An exposed β-strand edge poses a double chemical problem: its backbone amides and carbonyls need hydrogen-bond partners, while the side chains around it need a complementary surface. The site studied here, on a bacterial PfkB family carbohydrate kinase, offered such an edge beside a helix bearing both polar and nonpolar groups. Every structure and binding effect described here was predicted by computation, and none was measured.

The target sequence: MKVLNVGSLNIDHTYQLERIVAPGETITSKQMSVYAGGKGLNQSIAIARAGIEVYHAGKIGIDGQFLIELCNDSGVNSTFIETGVIPTGNAIIQVTSQGQNSIILYPGANRSLDKAWMTKF

The starting design, a 68-residue minibinder: SDEDQVREVMSRAEIRPAGPGILVVVVPISESKSERVHSKIVRAAIAYVRRLEREHPEYEWNLLILSV

Backbone model:
């Protein structure tokens, strides 16, 4: 079996905080981490880890090259991931030690995954 | 049974005929909002194709998942 999975790719910027920042407030994070994300990509990685040959199809910006590297390291074929000028989809995530979170999402290049683009497959 | 559970989860997705040895599974936007539900549909689709491989070993099976 071969799988072609068409879906989103994101860059997730996660800030570890004491509390969610309030309007007009400046606070210092304990740690900031950059993770690969996107529901589509997460499924492709899971399929690869199950030992199934998988291709991911989607769109990223120039800032998304580490997502290609992650695909290669995870056994996901990245041949159908297109790089364009629109920034990679991304999230700003605030997480507290109490488990609260707040998410700002920019769909970015993922918004270009439309019917016209999908006809290639 | 496991087959009944797979069929029930697969009913949440659109299955499109695409020729011999090819299955297309479209995950609706409403079902893809939950990562847990999305993952269940993907796992069910894979299990369904593994059954098709046993029933039709003459084909090299290709699964296309559309999740946008």
């Amino acid at each position: 079996m071969k799988v072609l999975n068409v879906g989103s790719l994101n860059i997730d910027h996660t800030y570890q905080l004491e509390r969610i920042v309030a309007p007009g407030e400046t606070i210092t994070s304990k740690q900031m981490s950059v993770y690969a994300g996107g529901k589509g990509l997460n499924q492709s990685i899971a399929i690869a880890r199950a030992g199934i040959e998988v291709y991911h199809a989607g769109k990223i910006g120039i800032d998304g090259q580490f997502l290609i590297e992650l695909c290669n390291d995870s056994g996901v074929n990245s041949t159908f991931i297109e790089t364009g000028v629109i920034p990679t989809g991304n999230a700003i995530i605030q997480v507290t030690s109490q488990g609260q979170n707040s998410i700002i999402l920019y769909p970015g290049a993922n918004r270009s995954l439309d019917k016209a683009w999908m006809t290639k497959f | 049974s496991d087959e009944d559970q797979v069929r029930e989860v697969m009913s949440r997705a659109e299955i499109r005929p695409a020729g011999p040895g090819i299955l297309v599974v479209v995950v609706p936007i409403s079902e893809s909002k939950s990562e847990r539900v999305h993952s269940k549909i993907v796992r069910a689709a894979i299990a369904y194709v593994r059954r098709l491989e046993r029933e039709h070993p003459e084909y090299e099976w290709n699964l296309l998942i559309l999740s946008v």

The binder's third strand paired with the target's backbone at K2, L4 and V6. Its second helix ran from the target's K39 and N42, past I47 and I52, to M1. Each mutant was made from the running best, initially this design, and compared with it.

When the binder took on S67→Q, its predicted engagement with the target was impaired. Serine, near the end of the third strand, had shared a backbone hydrogen bond with the target's V6. Glutamine only grazed V6 and M118, and the binder's V68 lost the target's L113 and M118, suggesting that the strand's end had loosened.

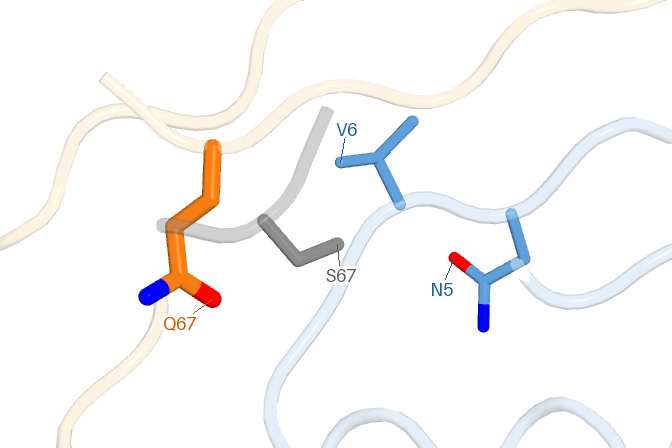
S67→Q beside the target's N5 and V6, with the old side chain gray, the new one orange and target residues blue. Each close-up shows one of several predicted models, with close polar atoms joined by dashes; the description keeps to bonds found in a majority of the models.

Computationally, the mutant carrying S39→H bound comparably to the running best. On the second helix, serine had scarcely reached the target's Q43, whereas histidine lay against it and hydrogen-bonded to it. The added contact brought no clear benefit, and serine stayed.

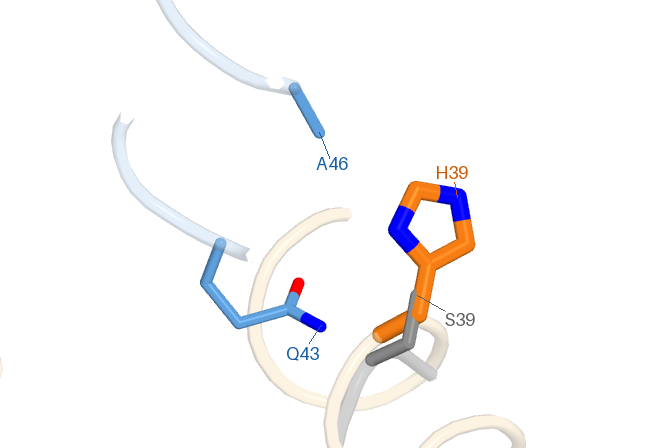
S39→H with the target's Q43 and A46.

With H38→L, predicted binding went up. Histidine at this helix position had only brushed the target's K39 and Q43. Leucine nestled against both, and the binder's V42 also reached Q43. Lysine and glutamine carry methylene groups beneath their polar tips, and an aliphatic partner probably suited these better than an imidazole ring did. This mutant became the running best.

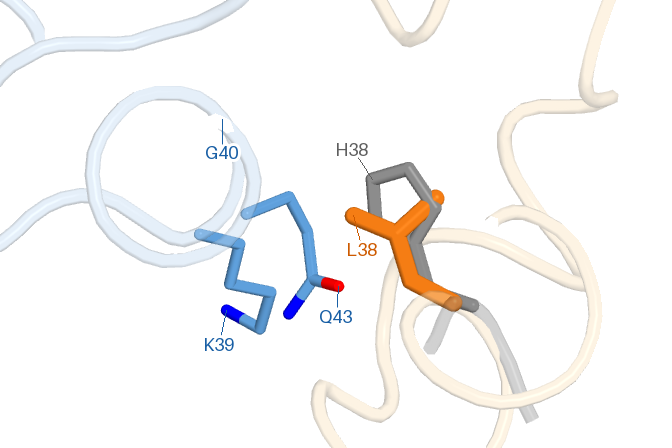
H38→L with the target's K39, G40 and Q43.

Once the binder took on E35→L, its modelled engagement was enhanced. Glutamate, early in the second helix, had touched the target's K39 and N42 and hydrogen-bonded to N42; leucine kept only the K39 contact. Elsewhere, the binder's N62 replaced W61 in bonding to the target's K2 backbone, and some nonpolar contacts lapsed. These shifts did not clearly explain the gain, though a carboxylate may have been costly to strip of water here. The substitution was carried forward.

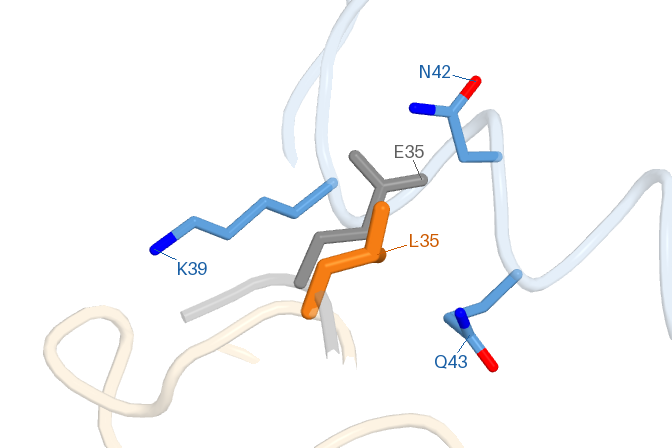
E35→L with the target's K39, N42 and Q43.

In the calculations, the L38→R mutant bound about as well as the running best. Arginine retained the contact with the target's Q43 but gave up K39, while the binder's L35 reached the target's N42. Arginine's own methylene chain may have partly stood in for leucine, which was kept.

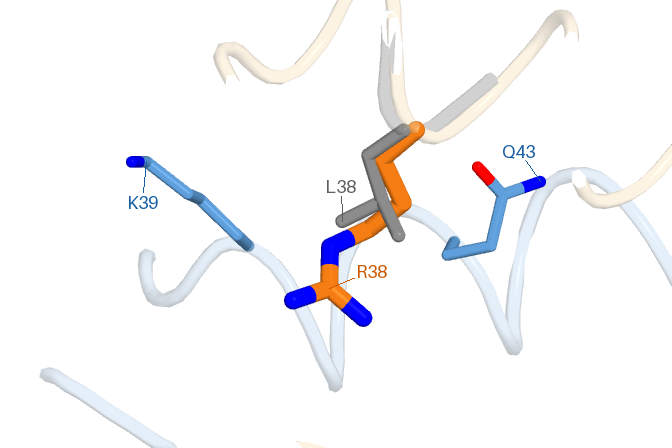
L38→R with the target's K39 and Q43.

With N62→Q/I65→K/L66→M, predicted binding fell steeply. All three positions lay on the pairing strand, where N62 had bonded to the target's K2 backbone, I65 had paired with L4 and V6 and touched N5, and L66 had rested on V6. The mutant could not be placed reliably on the target. Replacing a strand-favoring isoleucine with a charged lysine was a plausible cause, but no substitution was tested alone.

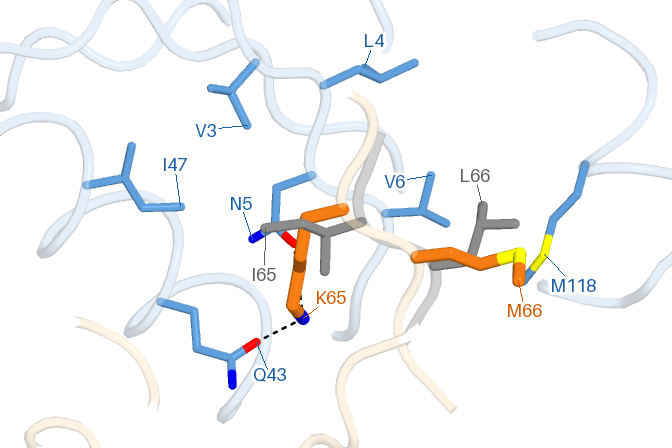
I65→K and L66→M with the target's V3 through V6, Q43, I47 and M118.

When the binder took on P28→T/L35→Q/S67→Y, its computed engagement was enhanced. Position 28, on the second strand, made no lasting target contact before or after, and glutamine at 35 lay against the target's K39 as leucine had. Tyrosine kept serine's backbone bond to the target's V6, added a hydrogen bond to N5, and fitted against N5, V6, G40 and Q43, bridging the target's strand and helix. The binder's S39 gained a hydrogen bond to Q43, while its L38 lost Q43 and its I65 lost N5. The ring was an appealing explanation, but the credit could not be divided. All three substitutions entered the running best.

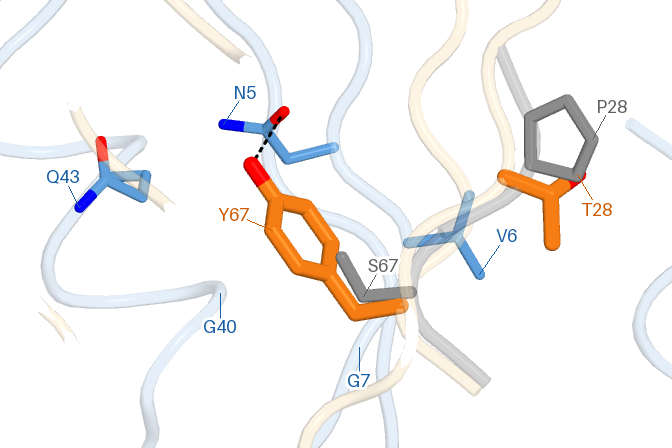
S67→Y and P28→T, shown with the target's N5, V6, G7, G40 and Q43.

Computationally, the Y67→W mutant bound on a par with the running best. Tryptophan reproduced tyrosine's contacts, including the hydrogen bond to the target's N5, and also reached K39. Either large aromatic with a polar group apparently suited the space beside the target's G40, and tyrosine remained.

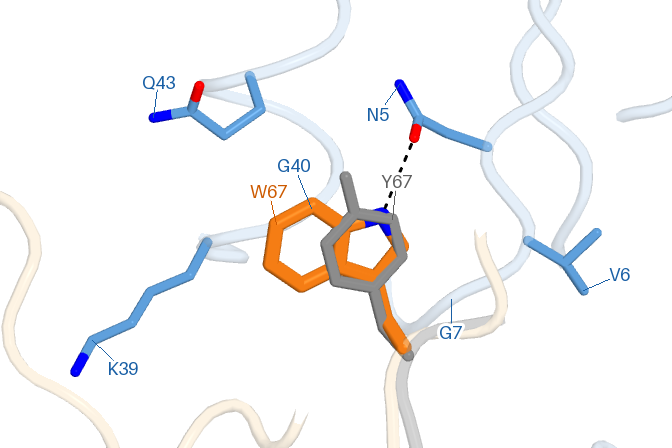
Y67→W with the target's N5, V6, G7, K39, G40 and Q43.

With L38→I, predicted binding stayed put. Isoleucine touched the target's K39 and Q43, where leucine now touched only K39. This helix position seemed indifferent to where the side chain branched, and leucine was retained.

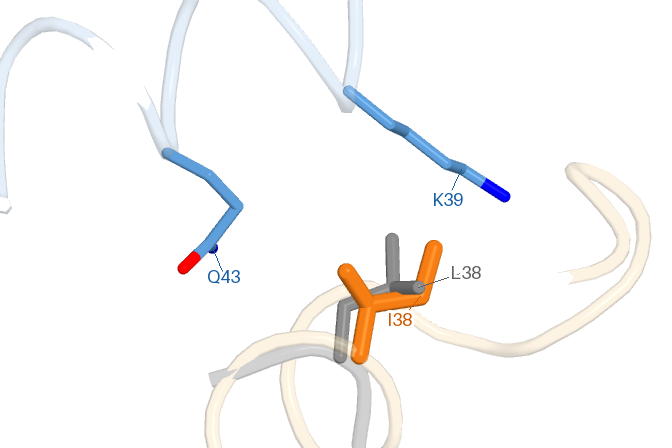
L38→I with the target's K39 and Q43.

When the binder took on I46→L/L63→E/Y67→F, its predicted engagement was severely impaired. The helix residue I46 had met the target's M1 and I52, the strand residue L63 had covered V3, and Y67 had hydrogen-bonded to N5. No trustworthy binding arrangement emerged for the mutant. A charge beside V3 or the missing hydroxyl could each have hurt, but this combination could not distinguish them or clear the helix substitution.

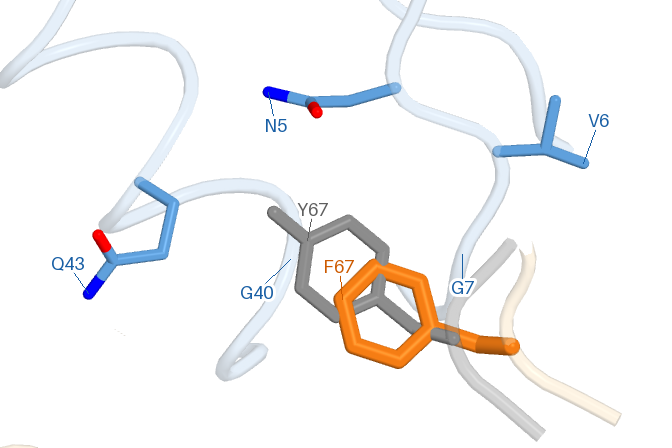
Y67→F laid onto the earlier design's pose, with the target's N5, V6, G7, G40 and Q43.

The S39→T mutant was computed to bind comparably to the running best. Threonine's hydroxyl could do the same job as serine's, and the hydrogen bond to the target's Q43 persisted. The extra methyl offered no evident advantage and was not adopted.

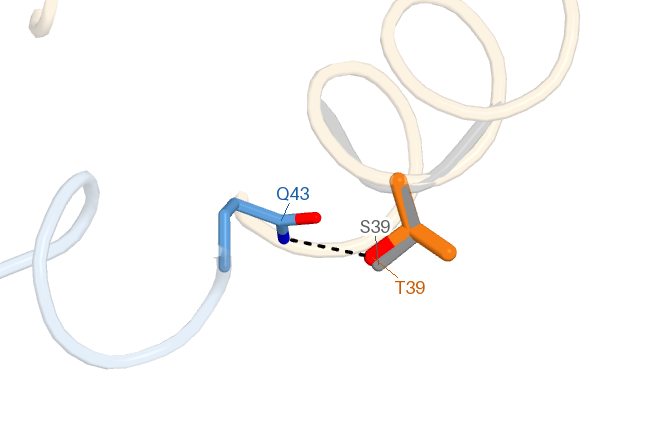
S39→T with the target's Q43.

With E53→N, modelled binding held steady. Glutamate, late in the second helix, had hydrogen-bonded to the backbone of the target's M1. The shorter asparagine hardly reached M1, and the binder's R50 lost contact with it too. These peripheral interactions seemed to contribute little, though glutamate stayed.

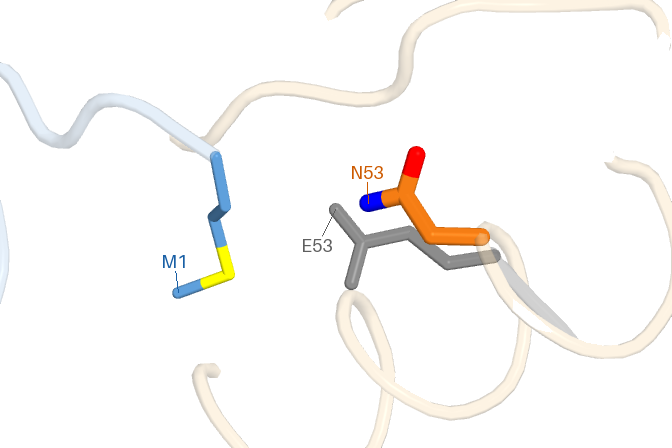
E53→N with the target's M1.

Once the binder took on L63→Y, its predicted engagement was greatly impaired. Tyrosine preserved the backbone pairing with the target's K2 and L4 and the contact with V3. The losses lay elsewhere: the binder's R50 left the target's M1, L64 left F121, and Y67 lost its hydrogen bond to N5. A bulky, polar-tipped ring may have fitted poorly in leucine's place and shifted the wider interface.

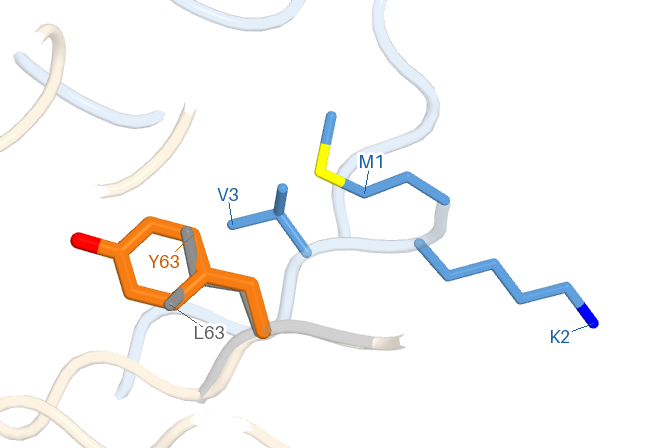
L63→Y with the target's M1, K2 and V3.

Computationally, the mutant carrying L64→I bound much like the running best. Leucine at this strand position had touched the target's L4 and F121, and isoleucine touched only L4. Nonpolar cover for L4 apparently sufficed, and the running best was unchanged.

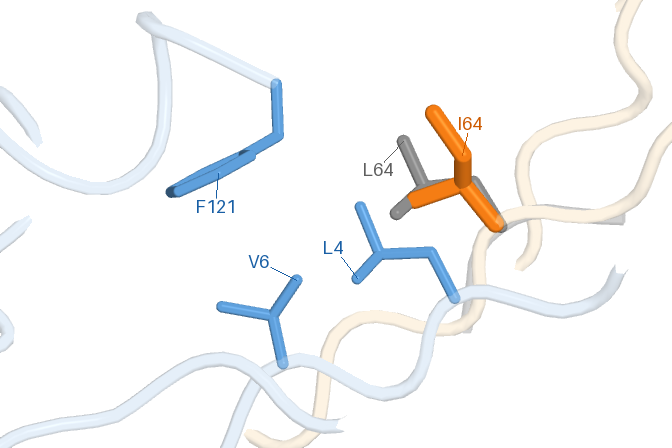
L64→I with the target's L4, V6 and F121.

With K33→M, predicted binding stayed level. This loop residue hydrogen-bonded to the target's K39 through its backbone both before and after, which probably explained why the side chain's charge mattered so little. Lysine was kept.

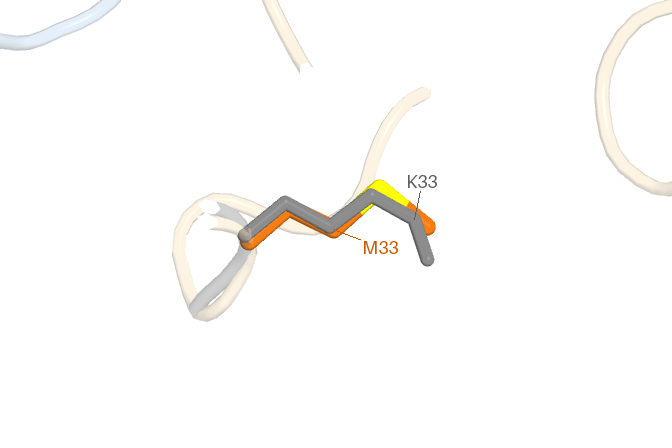
K33→M, with no target residue near enough to be drawn.

When the binder took on S39→N, its engagement was predicted to be preserved. Asparagine hydrogen-bonded to the target's Q43, as serine did. An amide can both donate and accept, so Q43 could presumably accommodate varied polar partners. Serine again stayed.

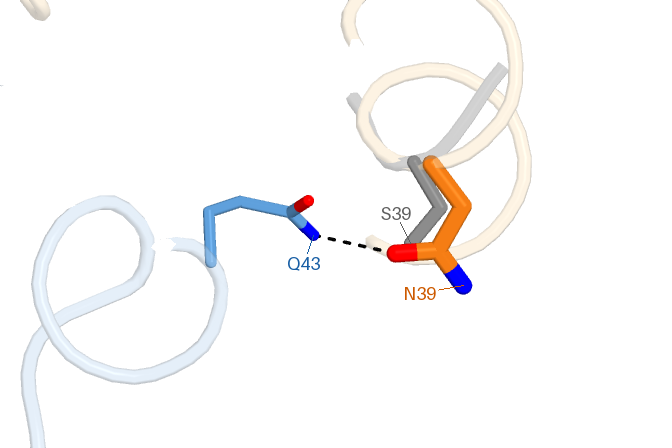
S39→N with the target's Q43.

In the calculations, the V49→I mutant bound comparably to the running best. Both helix side chains leaned on the target's M1, but with isoleucine the binder's E53 lost its bond to M1 and L64 lost the target's F121. The extra carbon yielded no net gain and was not carried forward.

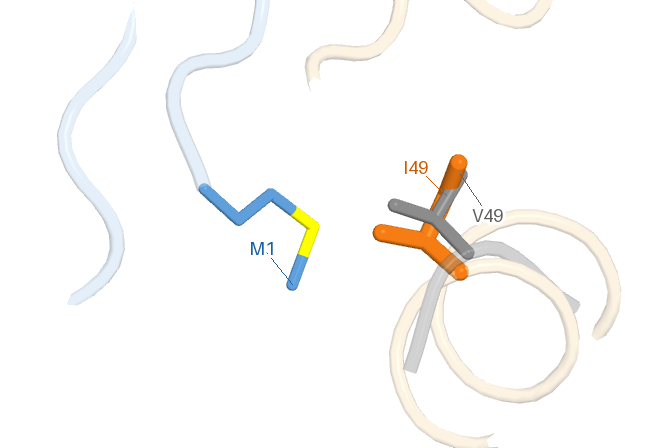
V49→I with the target's M1.

With V68→I, computed binding stayed put. At the binder's C-terminus, either branched side chain supplied a nonpolar partner for the target's M118, and valine remained.

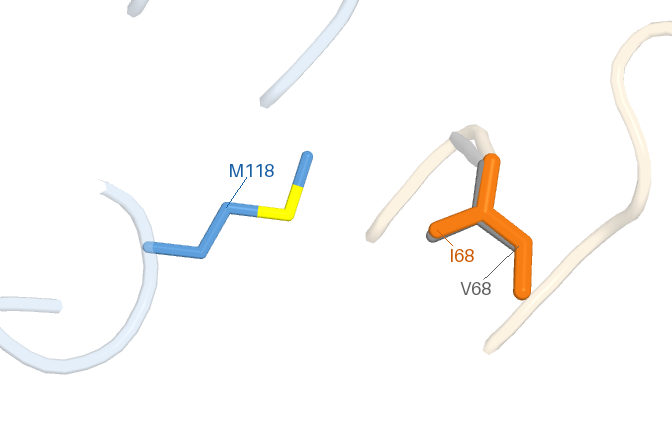
V68→I with the target's M118.

The best design overall came from the P28→T/L35→Q/S67→Y mutant and differed from the start by P28→T/E35→Q/H38→L/S67→Y. It was predicted to bind far better than the starting design, with a confidently modelled interface. That interface also included hydrogen bonds from the binder's R16 to the target's F121 backbone and from the binder's E31 to the target's S8 and K39.

The final sequence: SDEDQVREVMSRAEIRPAGPGILVVVVTISESKSQRVLSKIVRAAIAYVRRLEREHPEYEWNLLILYV

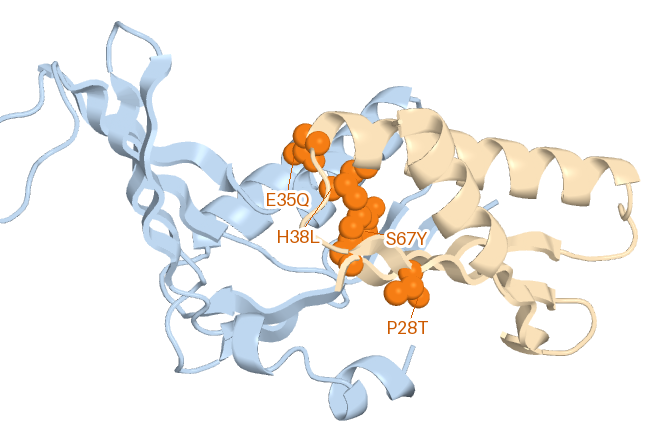
The whole final complex, with the target pale blue, the binder pale orange and side chains that differ from the start as orange spheres.

The predictions favored a binder whose strand, at positions 63 to 67, paired with the target's K2, L4 and V6 backbone. They favored leucine at 63 against the target's V3, and designs that held up kept aliphatic side chains at 64 to 66 and 68. At 67, tyrosine or tryptophan served equally, bonding to the target's N5 and reaching G40 and Q43. On the binder's helix, the predictions favored an uncharged residue at 35 and an aliphatic stretch at 38, facing the target's K39 and Q43, while 39 accepted several polar side chains. The binder's V42, I46 and V49 supplied nonpolar cover for the target's I47, I52 and M1, although their requirements were only lightly probed. The substitutions to avoid, by these predictions, were tyrosine at 63 and glutamine at 67. Charges at 63 or 65 also deserved caution, though they were tested only alongside other substitutions.